Client: How does a nanobody grip a surface where greasy side chains lie among charged ones? The target is the S4 domain-containing protein YaaA from Bacillota.

Target sequence: MIVKIHTQYITLGQFLKLAGLISTGGQARKFIEDNKILVNGAAAQQRGKKIHPGDLVIVNKNEYTVTR

Starting nanobody: QVQLQESGGGLVQSGGSLRLSCAASRNVSDFLTMGWYRQAPGNQRELVASINSSGFTSYVDSVKGRFTISRDIAENTVYLQMNSLNPEDTAVYYCKGSDFPGDQYELYWGKGTQVTVSS

Backbone model:
Amino acid sequence: MIVKIHTQYITLGQFLKLAGLISTGGQARKFIEDNKILVNGAAAQQRGKKIHPGDLVIVNKNEYTVTR
Amino acid sequence: QVQLQESGGGLVQSGGSLRLSCAASRNVSDFLTMGWYRQAPGNQRELVASINSSGFTSYVDSVKGRFTISRDIAENTVYLQMNSLNPEDTAVYYCKGSDFPGDQYELYWGKGTQVTVSS
């Protein structure tokens, strides 16, 4: 799946909303607590984690590619 | 242990077509995703197209309507059909596979195949 961004980066919280996994930014902390999230193979636990074009985000067993 | 081997690259005139193949050493439907990336000189490797284990396909905007990713499960091969090629498509094209064995995320890359589009 592809998530297109128009900025130099987005946060993990913004990614979750943009990917349709949460409806509001307020849901991000609970979602991150309840789900397995990897960014480029490393665990991601902070909603402020920066995600750049070219990054691979794994949410549980779904792979997302972030692009510009 | 996983091996990916691309083929089908070459020189083609603008407006032409090529089909790339990526032969995998195991069942292509067992990957979390498979896909094609490309890298032009001086640029970073970029996604072109992907196909997940359920057969769902995704494309970057620059290739939508011109390129088609597909797979042949019986032959353990993923294809990239490239139509209406232009010189901006000139790059080394890499096959990529990923999976999640034992909760460990794994990435696999082919060696690449050159595609050159002349004007």

Consultant: The site is mostly strand, and a binder must cover its hydrocarbon without stranding its charges. Every structure and outcome here is computed, not measured. Numbering runs sequentially along each chain, not by an antibody scheme, and mutations are always in the binder.

Client: The first round is S58->I + S98->E + F100->M + L107->S. S58 touches target I2; in CDR3, S98 hydrogen-bonds to target E63, F100 lies against target K36, L38 and K61, and L107 meets target L56. What happens to predicted binding?

Consultant: It is predicted to become far weaker, with no reliable pose. Glutamate may repel target E63, though the mutations cannot be judged separately.

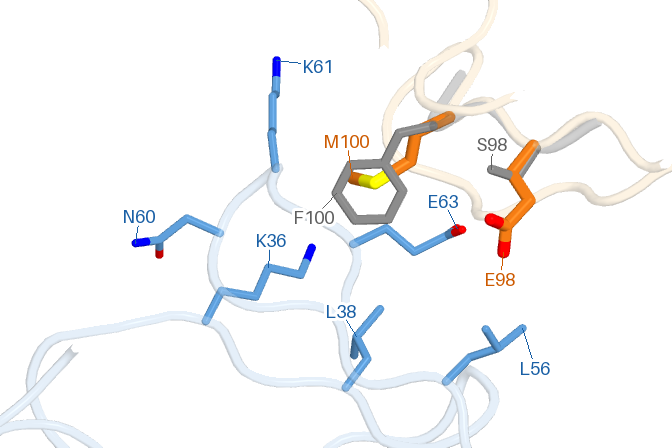
F100->M and S98->E overlaid on the earlier pose near target K36, L38, K61 and E63, with old side chains gray, new ones orange and target residues blue. Only one of the repeated predictions is pictured each time, with dashes for its possible hydrogen bonds; a bond that most other predictions lack is treated as absent in the text.

Client: Would S98->K alone, replacing that hydrogen-bonding serine, be expected to disrupt binding?

Consultant: Yes, severely, the prediction says, and no clear pose emerges. Opposite charge is not enough: binder K96 already pairs with target E63, and another long cation probably crowds it.

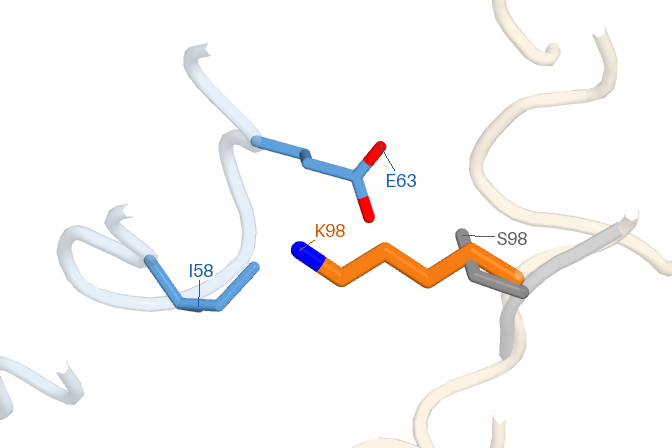
S98->K overlaid on the earlier pose near target I58 and E63.

Client: L32 in CDR1 rests against target K61. If we make L32->A + S98->P + L107->Q, also changing the contacts with target E63 and L56, do we lose predicted affinity?

Consultant: Yes, predicted affinity falls steeply, and the placement is uncertain. Proline lacks serine's hydroxyl and constrains the loop, making it one suspect.

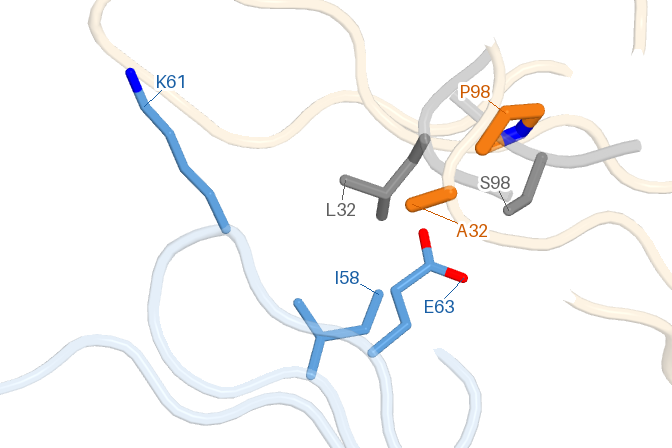
L32->A and S98->P near target I58, K61 and E63.

Client: In CDR2, S58 touches target I2 and Y59 grazes it. Is L32->D + S58->R + Y59->F, which also replaces the leucine against target K61, predicted to bind worse?

Consultant: Yes, far worse in the model, which finds no convincing arrangement. Putting new charges where side chains had simply nestled together may be costly.

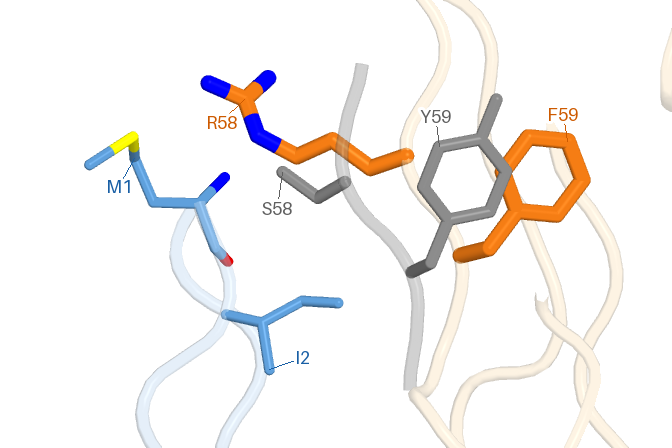
S58->R and Y59->F near target M1 and I2.

Client: Say whether T33->D + S58->N + L107->M raises modelled binding. The old residues contact target E63, I2 and L56, respectively.

Consultant: It doesn't; predicted binding drops sharply, without a dependable pose. Aspartate beside target E63 plausibly brings repulsion.

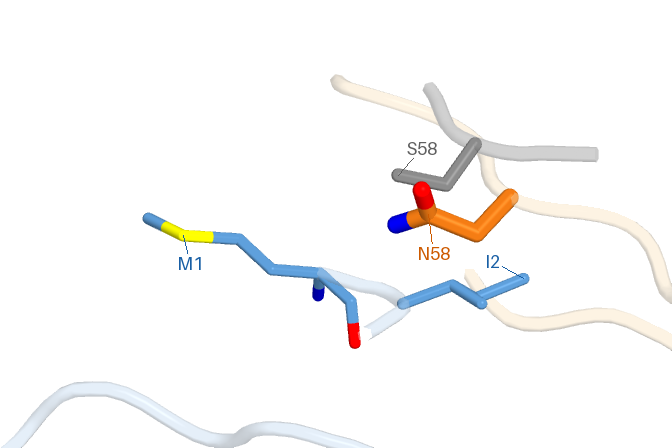
S58->N near target M1 and I2.

Client: Does L32->T + F56->N + S58->I + F100->Y show enhanced computed affinity? L32 meets target K61, F56 brushes target M1, S58 meets target I2, and F100 covers target K36, L38 and K61.

Consultant: No, computed affinity is diminished, and the pose is unresolved. Most of these mutations add polarity, which may suit the hydrocarbon contacts poorly.

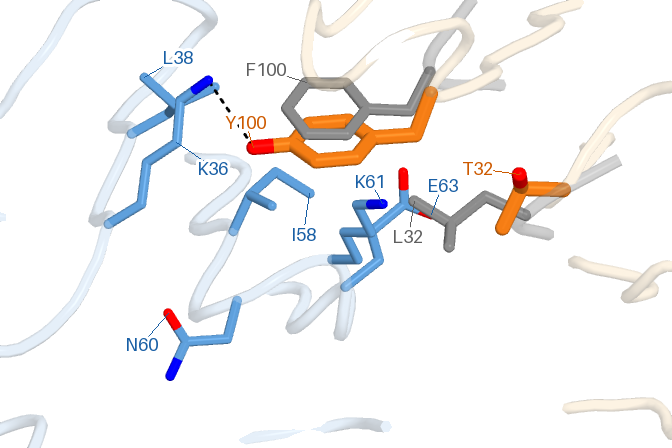
F100->Y and L32->T near target K36, L38, K61 and E63.

Client: V28 in CDR1 has no lasting target contact. What does V28->I do?

Consultant: Predicted binding is essentially unchanged. Isoleucine makes no lasting contact either, so the starting sequence remains the working design.

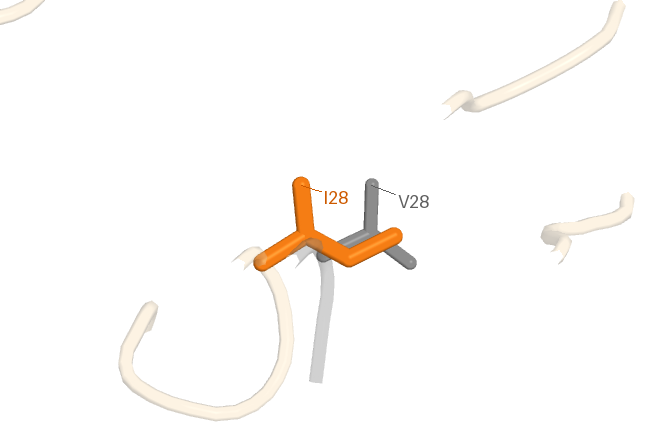
V28->I, with no target residue close enough to draw.

Client: Y105 in CDR3 lies on target L38 and I58 and hydrogen-bonds to target E63. Would S58->T + S98->Y + Y105->F, also altering the contacts with target I2 and E63, disrupt predicted binding?

Consultant: Yes, the model shows severe disruption and no settled pose. Both hydroxyls that bonded to target E63 are gone, and tyrosine may be too bulky at 98.

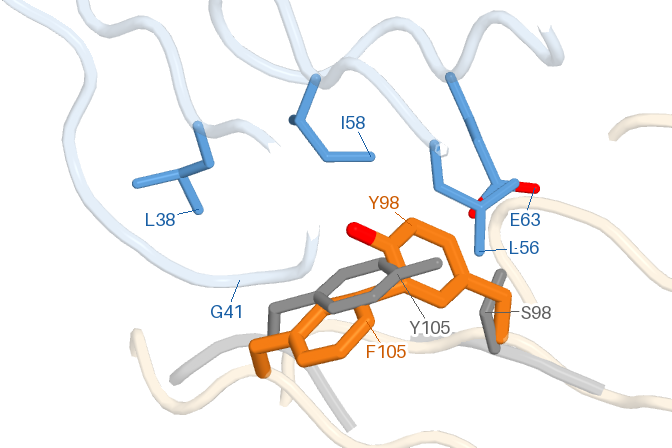
Y105->F and S98->Y overlaid on the earlier pose near target L38, I58 and E63.

Client: T33 in CDR1 sits against target E63. If we make T33->A, are we expected to lose affinity?

Consultant: No, we gain predicted affinity, and this becomes the working design. Alanine still touches target E63, while binder S58 reaches target M1, Y105 reaches target G41, and D103 forms a salt bridge with target K36. The smaller side chain probably lets the surfaces settle together.

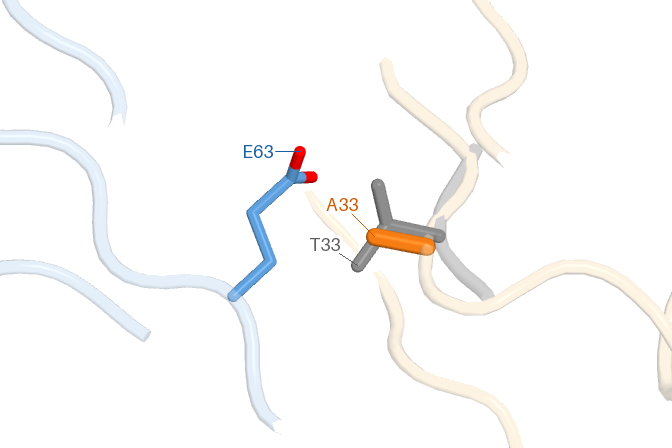
T33->A beside target E63.

Client: Is S29->A + L32->I + S58->G + Y105->F expected to bind worse? S29 has no stable contact, L32 meets target K61, and S58 meets target M1 and I2. Y105 touches target G41 and I58 and bonds to target E63.

Consultant: No, it is predicted to bind better, and all these mutations carry forward. F105 gives up the hydrogen bond but covers target L38, G41 and I58, and binder D103 gains a backbone hydrogen bond with target K36. A29 stays clear, I32 and G58 only skim the target, and binder F56 loses its contact with target M1. A plain ring may suit that greasy patch, but the credit cannot be assigned.

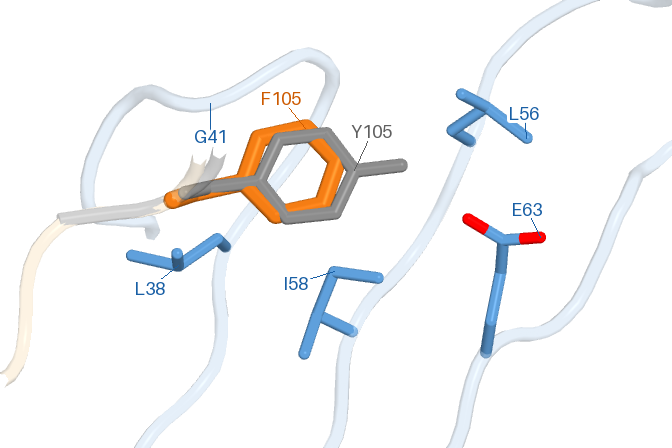
Y105->F near target L38, G41, I58 and E63.

Client: Say whether Y59->R + F100->W + D103->G + F105->Y raises computed binding. Y59 grazes target I2, F100 covers target K36, L38 and K61, D103 has that backbone bond, and F105 covers target L38, G41 and I58.

Consultant: It doesn't; it lowers predicted binding. Yet W100 adds target I58, Y105 regains target E63, binder I32 leans on that glutamate too, and R59 and G103 keep the old contacts. The contacts do not explain the decline.

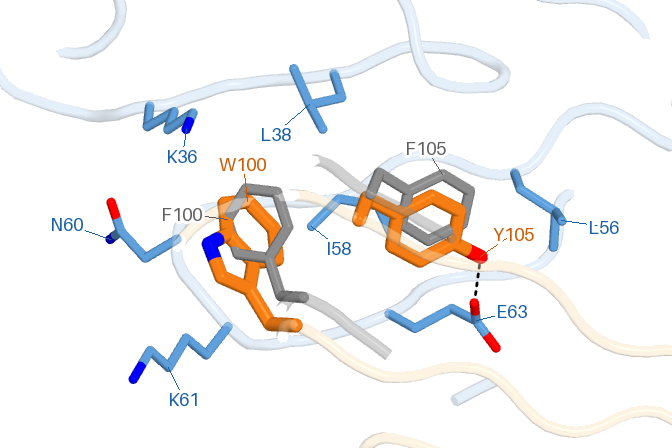
F105->Y and F100->W near target K36, L38, I58, K61 and E63.

Client: N52 in CDR2 lightly touches target M1, S98 bonds to target E63, and L107 meets target L56. Does N52->D + S98->Q + L107->P improve on the working design's predicted affinity?

Consultant: No, modelled affinity is greatly diminished, with no trustworthy pose. Again a larger residue replaces S98, though proline could also distort CDR3.

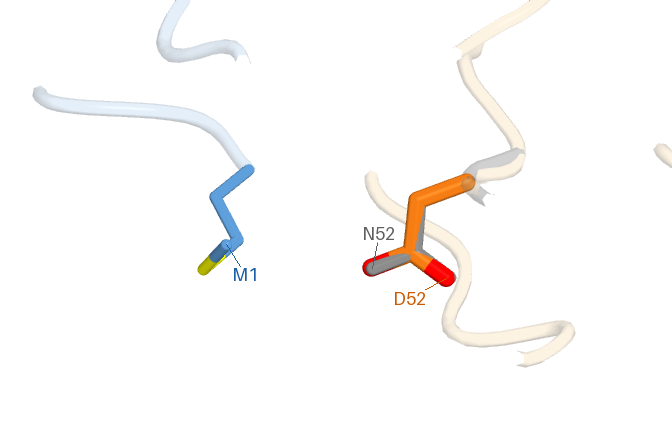
N52->D overlaid on the earlier pose near target M1.

Client: What follows from F105->Q alone, replacing the ring on target L38, G41 and I58?

Consultant: Predicted binding becomes far weaker, and the model cannot place the binder with assurance. A flexible, polar amide is probably a poor cover for leucine and isoleucine.

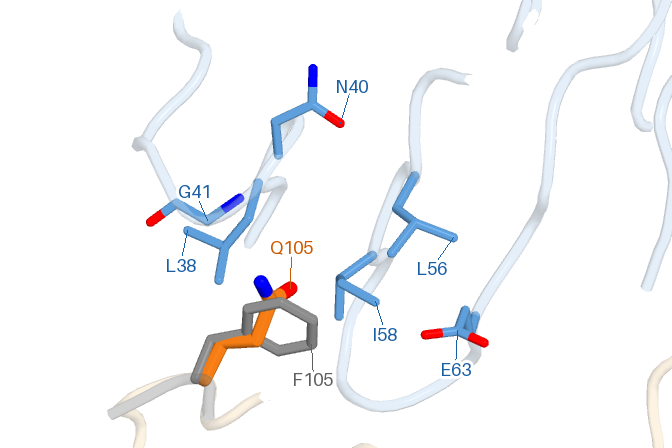
F105->Q overlaid on the earlier pose near target L38, G41 and I58.

Client: Would S54->Q + P101->D + L107->Q disrupt modelled binding? S54 in CDR2 and P101 in CDR3 have no persistent contacts, and L107 meets target L56.

Consultant: No, it enhances predicted binding and becomes the working design. Q107 still touches target L56, while Q54 and D101 stay clear. Binder I32 gains target N62, F100 gains target I58 and F105 gains target L56, although D103 loses its backbone bond. CDR3 may sit better on the hydrophobic patch, but no mutation is tested alone.

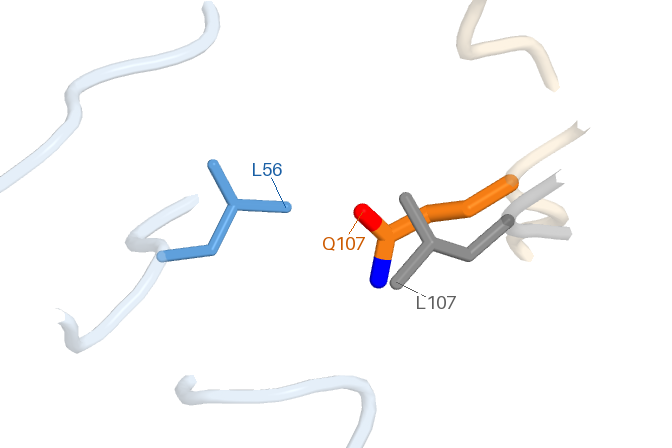
L107->Q beside target L56.

Client: F56 now rests on target M1, G58 grazes target I2, and F105 covers target L38, L56 and I58. If we make F56->L + G58->Y + F105->T, do we lose predicted affinity?

Consultant: Yes, computed affinity plunges, and no credible pose remains. Losing the ring at 105 is a likely cause, though tyrosine could also crowd position 58.

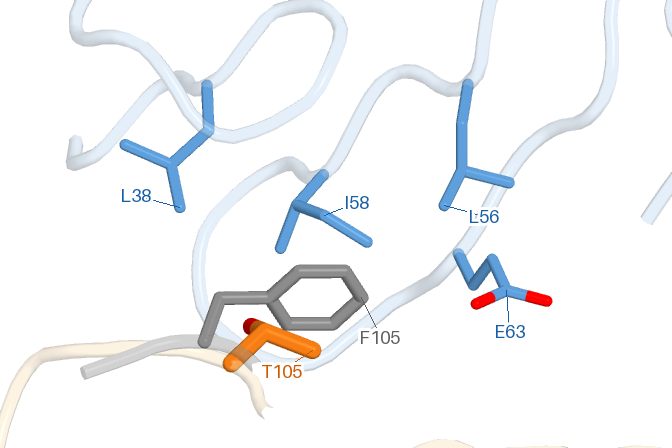
F105->T overlaid on the earlier pose near target L38, L56 and I58.

Client: Is I32->L + S53->G + G58->S + F105->Y predicted to bind worse? I32 touches target N62, S53 has no regular contact, G58 skims target I2, and F105 covers the same patch.

Consultant: Yes, worse, by prediction. L32 meets target I58, K61 and E63, S58 meets target M1 and I2, and G53 stays clear. Y105 bonds to target E63 but leaves target L38, while binder F100 loses target K36 and Q107 loses target L56. The recovered hydrogen bond may not repay the looser CDR3 packing.

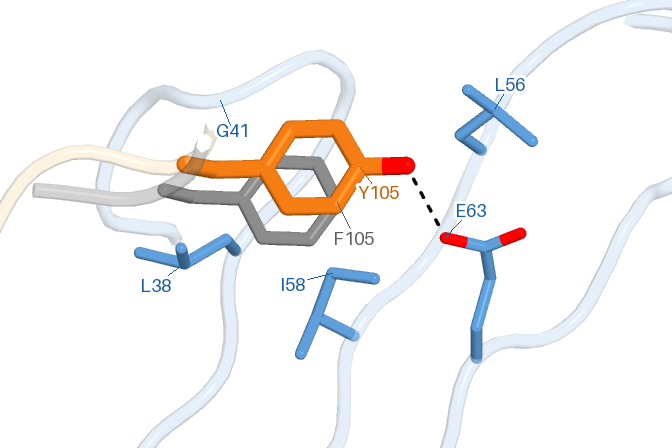
F105->Y near target L38, L56, I58 and E63.

Client: Say whether E106->R raises expected binding. E106 in CDR3 has no sustained target contact.

Consultant: It doesn't; predicted binding is about flat. Arginine also stays off the target, so the charge reversal probably matters little. The working design keeps E106.

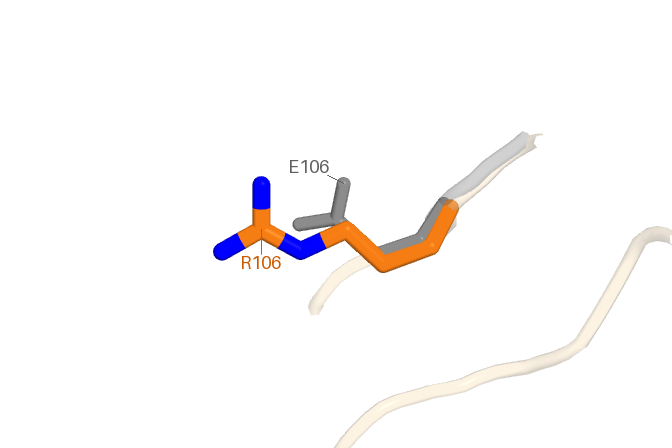
E106->R, with no target residue close enough to draw.

Client: Which design is best overall?

Consultant: The one carrying S29->A + L32->I + T33->A + S54->Q + S58->G + P101->D + Y105->F + L107->Q. Its predicted binding is far better than the start's, with moderate confidence in the interface.

Final sequence: QVQLQESGGGLVQSGGSLRLSCAASRNVADFIAMGWYRQAPGNQRELVASINSQGFTGYVDSVKGRFTISRDIAENTVYLQMNSLNPEDTAVYYCKGSDFDGDQFEQYWGKGTQVTVSS

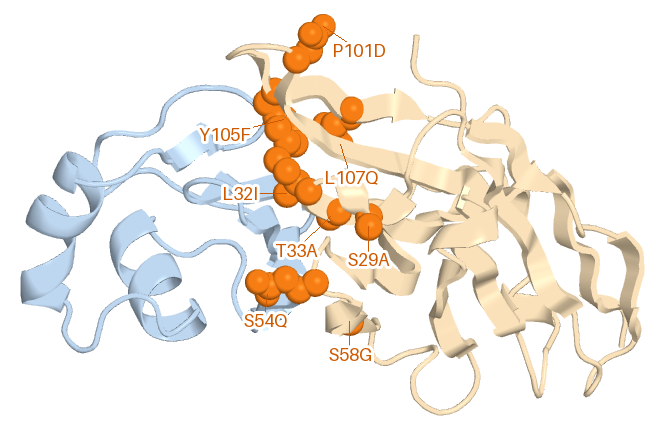
The final complex, with the target pale blue, the binder pale orange and side chains that differ from the start as orange spheres.

Client: So what does this target want?

Consultant: The predictions favor aromatic rings at binder 100 and 105 over the hydrophobic patch of target L38, L56 and I58. The best design has phenylalanine at both, though its advantage over tyrosine is never isolated. Around target E63, they favor binder K96 for a salt bridge, a small hydrogen-bonding S98, and alanine over threonine at 33.

At the edges, binder framework L47 covers target I2 and T65, D61 pairs with target K4, and F56 rests on target M1. The binder's L47, D61 and K96 are never varied, so their importance is inferred from contacts.

The predictions argue most directly against lysine at 98 and glutamine at 105. Combined mutations also caution against other replacements for S98, acids beside target E63, and bulk at 58.